Side-chain swaps in a minibinder against PTS sugar transporter subunit IIB

The target is PTS sugar transporter subunit IIB from Clostridium: MKILFICCAGMSSSLVVKKLEDYIDTLKSSNTTNLNLTIEAIPLDKFRNVKDDYDIILLAPQIAYKLKEFKKLISDKNKSIPVSIIKGLDYGLLRVDNILSSALLLIKESKELNSKVF

The starting binder has 82 residues: NEDEKKEKFESVLKKKLKEEEVKKNEKLKKFLKKLEKLIKDYEDPEEFFDKAVKILKEFLEEVPDSDESASIAIQFLIILNQ

Every structure and binding outcome here is computed rather than measured.

Trial 1. What does swapping S to A at binder position 71 do to complex formation?

Prediction: Complex formation is predicted to be strongly disfavoured. Binder S71 hydrogen-bonds to target Y23, and with alanine the binder has no reliable placement. A small polar side chain may suit this spot, though that bond alone need not explain so large a loss. The starting binder remains the parent sequence, the best design so far, on which the next trial is built.

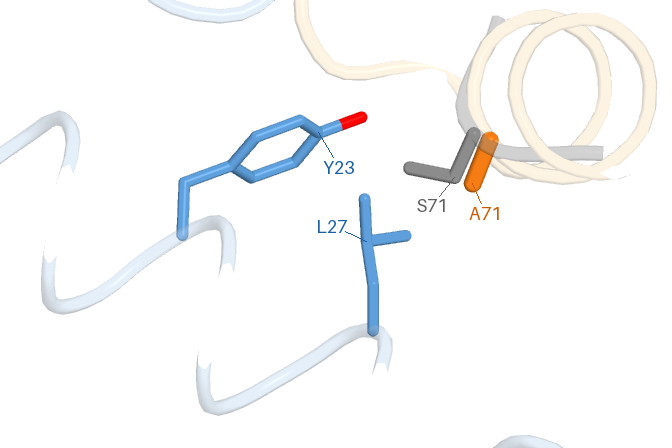
S to A at position 71 near target Y23 and L27, with the old side chain gray, the new one orange and target residues blue. The close-ups each come from a single predicted structure, whose polar contacts are dashed; the description keeps to bonds found in a majority of the models.

Trial 2. In short, what is the expected effect on binding of F to D at position 49 with A to K at position 70?

Prediction: They are expected to enhance binding. Binder F49 has no stable contact, whereas D49 forms a salt bridge with target K108, despite the nearby negative charge of target E112. Binder A70 only grazes target Y23 and D97, while the longer K70 hydrogen-bonds to target N98. Either swap may supply the gain, which comes even as the bond from binder S71 to target Y23 drops out. Both enter the parent sequence.

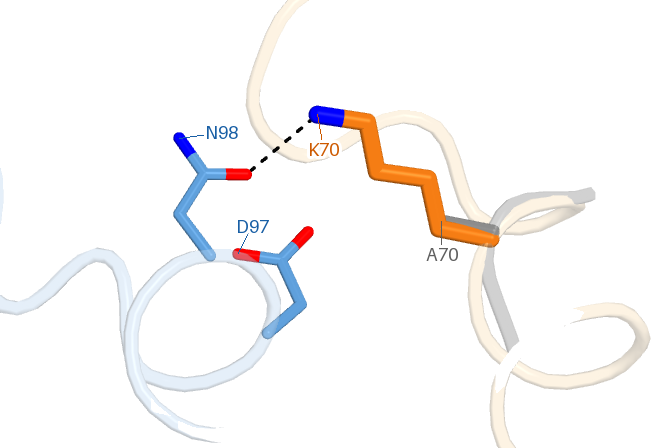
A to K at position 70, with target D97 and N98.

Trial 3. How does N to R at position 81 affect the binder's affinity for the target?

Prediction: Modelled affinity decreases sharply. Binder N81 rests against target M1, I107 and K108 and hydrogen-bonds to the backbone of target L104 and K108. With arginine the binder sits differently, and R81 meets target Y91, G92 and L94. The short amide probably fits where a long, charged side chain cannot. The swap is dropped.

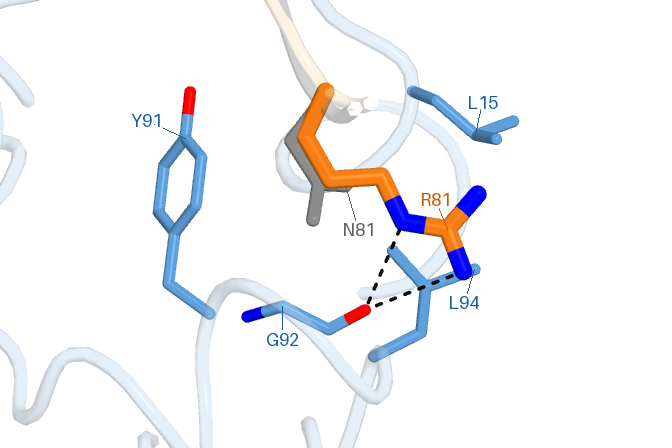
N to R at position 81, with the old binder laid onto the new pose beside target L15, Y91, G92 and L94.

Trial 4. Could you say whether the binder attaches better after V to F at position 53?

Prediction: Yes, it is predicted to attach better. Binder V53 hardly reaches target L105, K108 and E109, while F53 lies against them. The ring likely fills space over the leucine and the nonpolar stems of the charged residues. F53 joins the parent sequence.

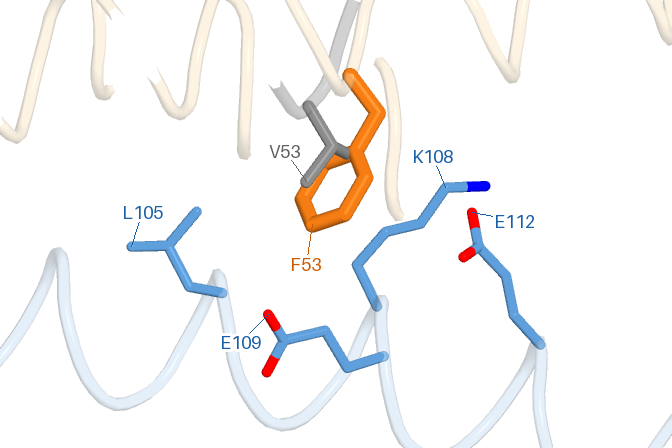
V to F at position 53, with target L105, K108, E109 and E112.

Trial 5. How does a binder with F to V at position 53 and D to Y at position 65 compare with the parent sequence?

Prediction: It probably underperforms the parent sequence. Binder V53 touches target K108 but gives up L105 and E109. Binder Y65 leans on target R95, without the aspartate's salt bridge to it or hydrogen bond to target N98. Undoing the previous gain plausibly contributes, leaving the tyrosine's share unknown. Neither swap is kept.

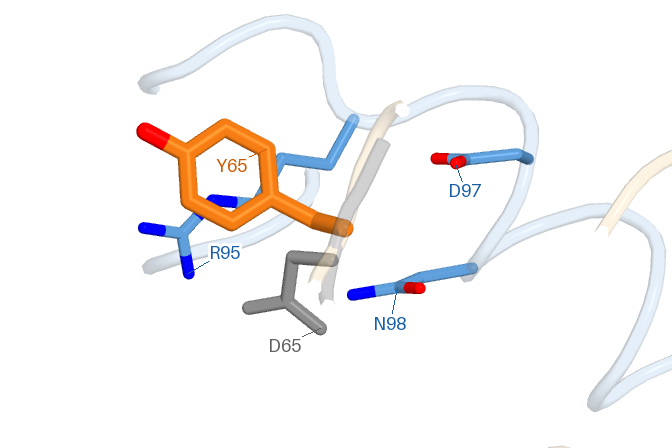
D to Y at position 65, with target R95, D97 and N98.

Trial 6. Is the effect on affinity of S to I at position 66, K to R at position 70 and Q to K at position 82 positive, negative or null?

Prediction: The computed effect is negative. Binder R70 keeps a hydrogen bond to target N98, adds one to S101 and forms a salt bridge with D97. However, binder position 66 loses its backbone hydrogen bond to target D97, and position 82 loses its contact with target N36. These losses may outweigh the new bonds, but no swap is tested alone. All are dropped.

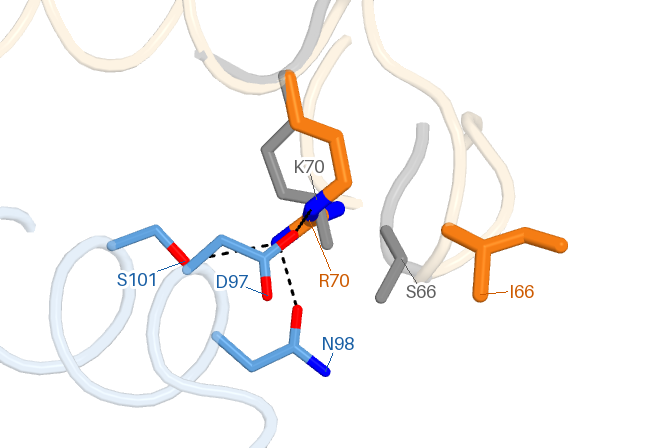
K to R at position 70 and S to I at position 66, with target D97, N98 and S101.

Trial 7. What do K to Y at position 57 and L to V at position 77 do to complex formation?

Prediction: Complex formation is predicted to be strongly disfavoured. Binder Y57 trades a salt bridge with target E109 for hydrogen bonds to the backbone of target S101 and L105. The shorter binder V77 still touches target L104 but no longer L105. Lost charge pairing and thinner hydrophobic cover could both matter. The parent sequence stands.

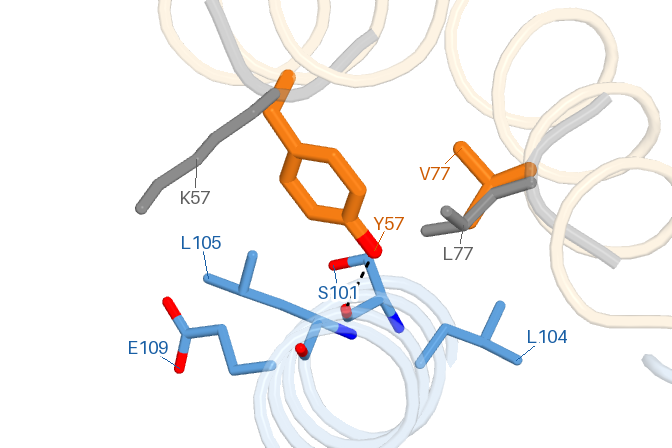
K to Y at position 57 and L to V at position 77, with target S101, L104, L105 and E109.

Trial 8. Briefly, what is the expected effect on binding of D to E at position 49 with L to Y at position 60?

Prediction: They are expected to diminish binding. Binder E49 preserves the salt bridge with target K108, and Y60 touches target L105 as well as S101. Meanwhile binder D65 leaves target R95 and N98 for K87, near the like-charged target D90. The larger side chains may shift the binder's seating. Neither is kept.

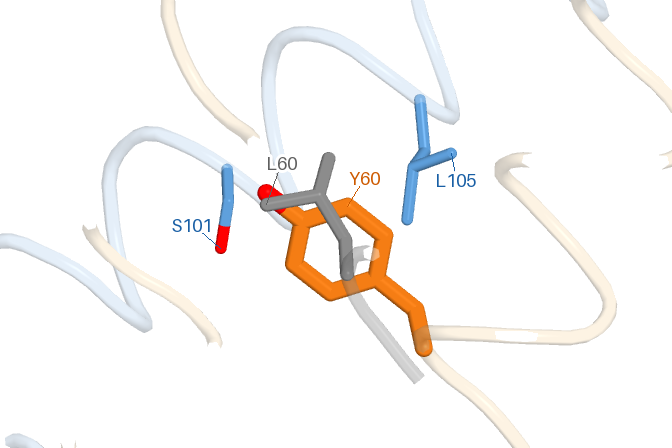
L to Y at position 60, with target S101 and L105.

Trial 9. How do K to N at position 70 and I to M at position 78 affect affinity?

Prediction: Modelled affinity decreases. Binder N70 still hydrogen-bonds to target N98 and adds a bond to D97. Binder I78 nestles among target M1, L35, L37 and L104, whereas M78 loses target M1 and L37 and picks up L27. Branched isoleucine may fit this hydrophobic patch better, although the swaps cannot be separated. The parent sequence is unchanged.

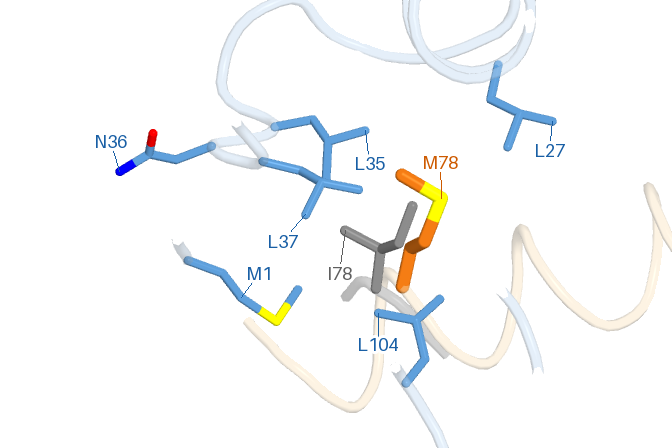
I to M at position 78, with target M1, L27, L35, L37 and L104.

Trial 10. Could you say whether the binder attaches better after K to E at position 15, D to S at position 49 and F to A at position 53?

Prediction: No, it is predicted to attach about as before. Binder E15 loses contact with target T32, S49 replaces the salt bridge to target K108 with a hydrogen bond, and A53 touches only that lysine. Binder D50 takes over the salt bridge, which may offset the losses, so the ring at position 53 seems dispensable in some settings. No swap is carried forward.

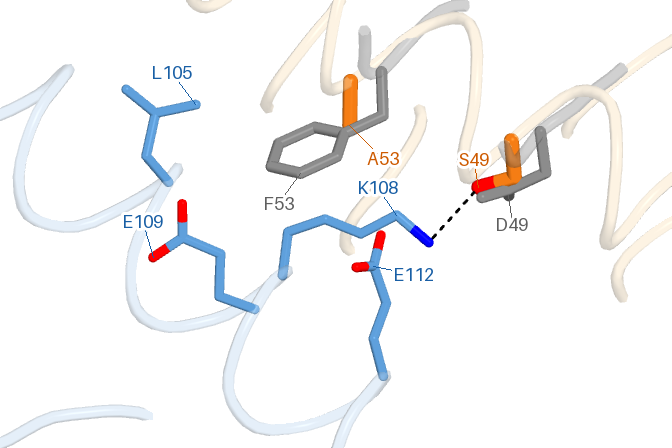
F to A at position 53 and D to S at position 49, with target L105, K108, E109 and E112.

Trial 11. How does a binder with K to R at position 5, K to Q at position 15 and D to P at position 65 compare with the parent sequence?

Prediction: It probably matches the parent sequence. Binder position 5 no longer holds a positive charge near target K108, and Q15 only brushes target S30 and T32. Binder P65 lies against target R95 and N98 without the aspartate's polar bonds, suggesting that these are either minor or compensated. The parent sequence stays.

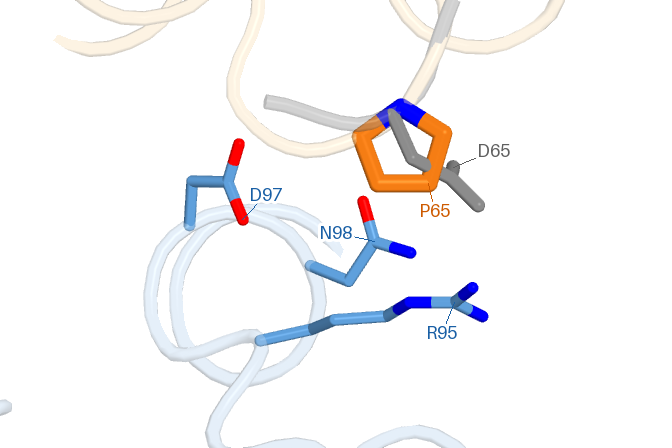
D to P at position 65, with target R95, D97 and N98.

Trial 12. Is the effect on affinity of F to K at position 53 with I to S at position 78 positive, negative or null?

Prediction: The computed effect is strongly negative. No dependable arrangement of the complex emerges. In the parent sequence, binder F53 covers target L105 and binder I78 fills the patch around target L35, L37 and L104. Making both polar probably removes too much hydrophobic contact. Both swaps are discarded.

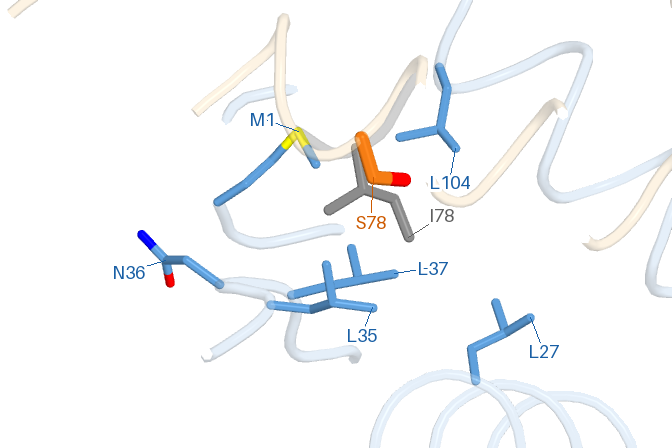
I to S at position 78, with the variant laid onto the earlier pose beside target M1, L35, L37 and L104.

Trial 13. What does Q to W at position 75 do to complex formation?

Prediction: It is predicted to leave complex formation about the same. Binder Q75 touches target L27 and hydrogen-bonds to S30 and N31, while W75 lies against target N31, T33 and L35. The broad ring may repay in packing what it costs in polar bonds. The parent sequence keeps glutamine.

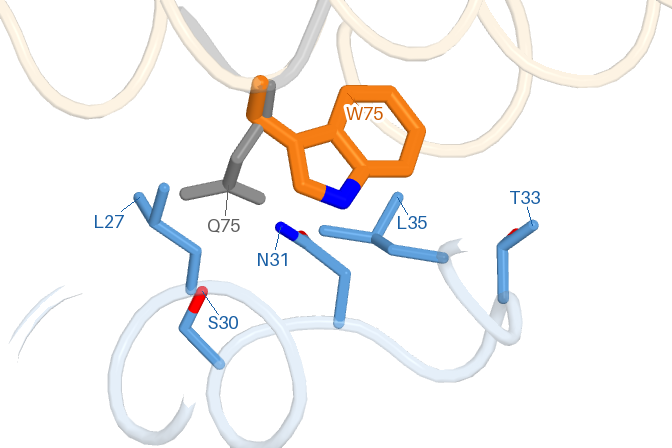
Q to W at position 75, with target L27, S30, N31, T33 and L35.

Trial 14. What is the expected effect on binding of K to Q at position 15, K to L at position 33 and I to A at position 55?

Prediction: They are expected to enhance binding. Binder Q15 keeps the lysine's contact with target T32 and adds a hydrogen bond to it. Binder positions 33 and 55 make no lasting target contact before or after, so contacts cannot explain their part. The new bond may help, but the same glutamine comes with no gain in trial 11. All three swaps enter the parent sequence.

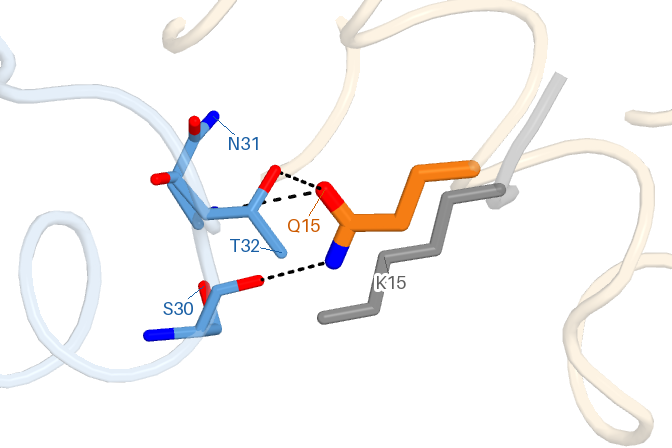
K to Q at position 15, with target S30, N31 and T32.

Trial 15. How do D to T at position 49 and Q to E at position 75 affect affinity?

Prediction: Modelled affinity decreases. Neutral binder T49 loses the salt bridge and scarcely reaches target K108. Binder E75 retains target L27 and N31 but loses contact with L35 and the hydrogen bond to S30, perhaps because glutamate lacks the amide's hydrogen donor. Either swap could be responsible, and neither is kept.

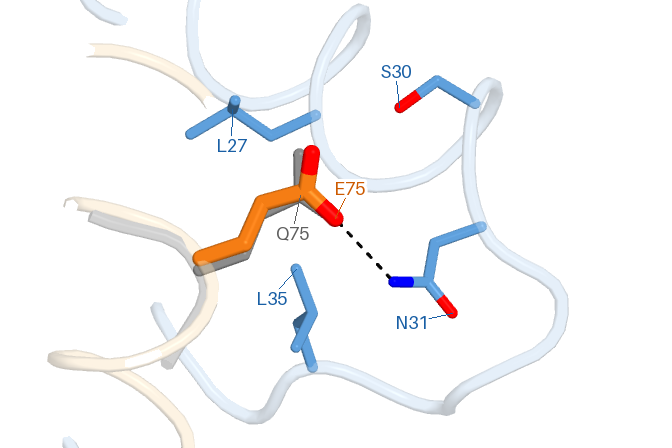
Q to E at position 75, with target L27, S30, N31 and L35.

Trial 16. Could you say whether the binder attaches better after Q to E at position 15 and N to K at position 81?

Prediction: No, it is predicted to attach far less well. Binder E15 still touches target T32 but loses the hydrogen bond. Binder K81 retains only target M1, giving up the bonds to target L104, K108 and K111. The echo of trial 3 suggests position 81 as the main cause, without proving it. Both swaps are dropped.

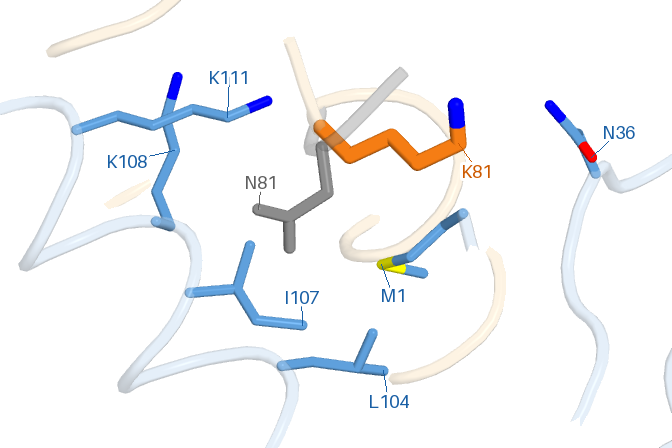
N to K at position 81, with target M1, L104, I107, K108 and K111.

Trial 17. How does a binder with E to K at position 4 and Q to K at position 15 compare with the parent sequence?

Prediction: It probably underperforms the parent sequence. Binder position 4 has no stable target contact either way. Binder K15 still touches target T32 but hydrogen-bonds to the backbone of target S30 instead, while binder K16 and K8 lose their bonds to the target backbone. The added positive charge may unsettle how this helix meets the target loop. Neither swap is kept.

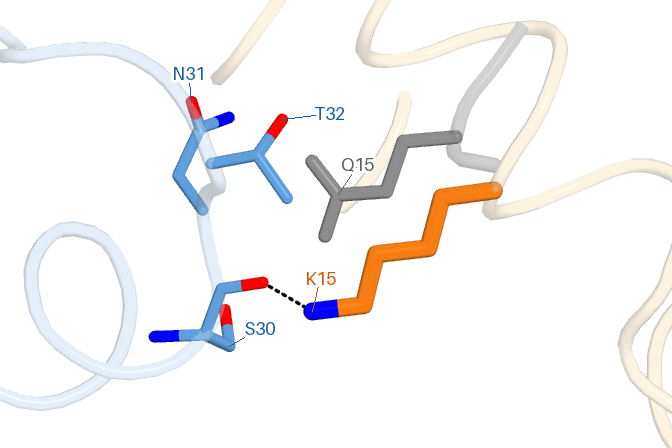
Q to K at position 15, with target S30, N31 and T32.

The best design overall comes from trial 14: NEDEKKEKFESVLKQKLKEEEVKKNEKLKKFLLKLEKLIKDYEDPEEFDDKAFKALKEFLEEVPDSDESKSIAIQFLIILNQ

It carries Q15, L33, D49, F53, A55 and K70, and is predicted to be far better than the start, with a confidently modelled interface.

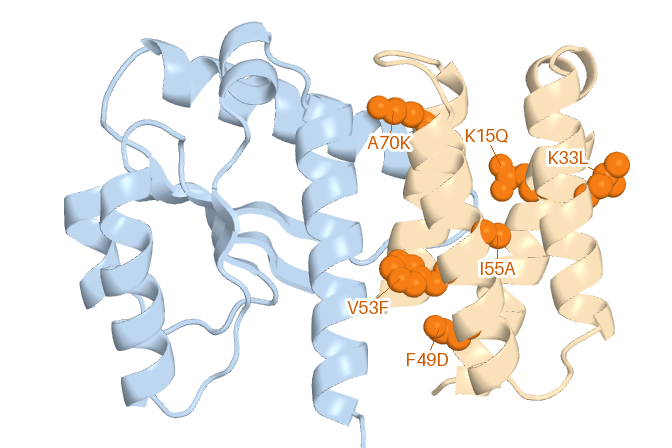
The final complex, with the target pale blue, the binder pale orange and side chains that differ from the start as orange spheres.

What does this target want from a binder?

The predictions favour a hydrophobic centre, with binder I74, L77 and I78 against target Y23, L35, L37, L100, L104 and L105, although position 74 is untested. Beside it, phenylalanine does better than valine at binder position 53. They also favour small polar side chains at binder S71, near target Y23, and N81, which bonds to the target backbone.

Around the edge, the favoured design pairs binder D49 with target K108 and binder K57 with target E109. Binder K70 hydrogen-bonds to target N98, and binder Q15 and Q75 to target S30 through T32. Support for these comes from combined swaps, and positions 65 and 75 show some tolerance.

The predictions argue against alanine at binder position 71, long positive side chains at 81, polar residues at 53 and 78 together, and tyrosine at 57 combined with valine at 77. They also caution against judging a swap by its new bonds alone, since designs that gain contacts in one place often lose them in another.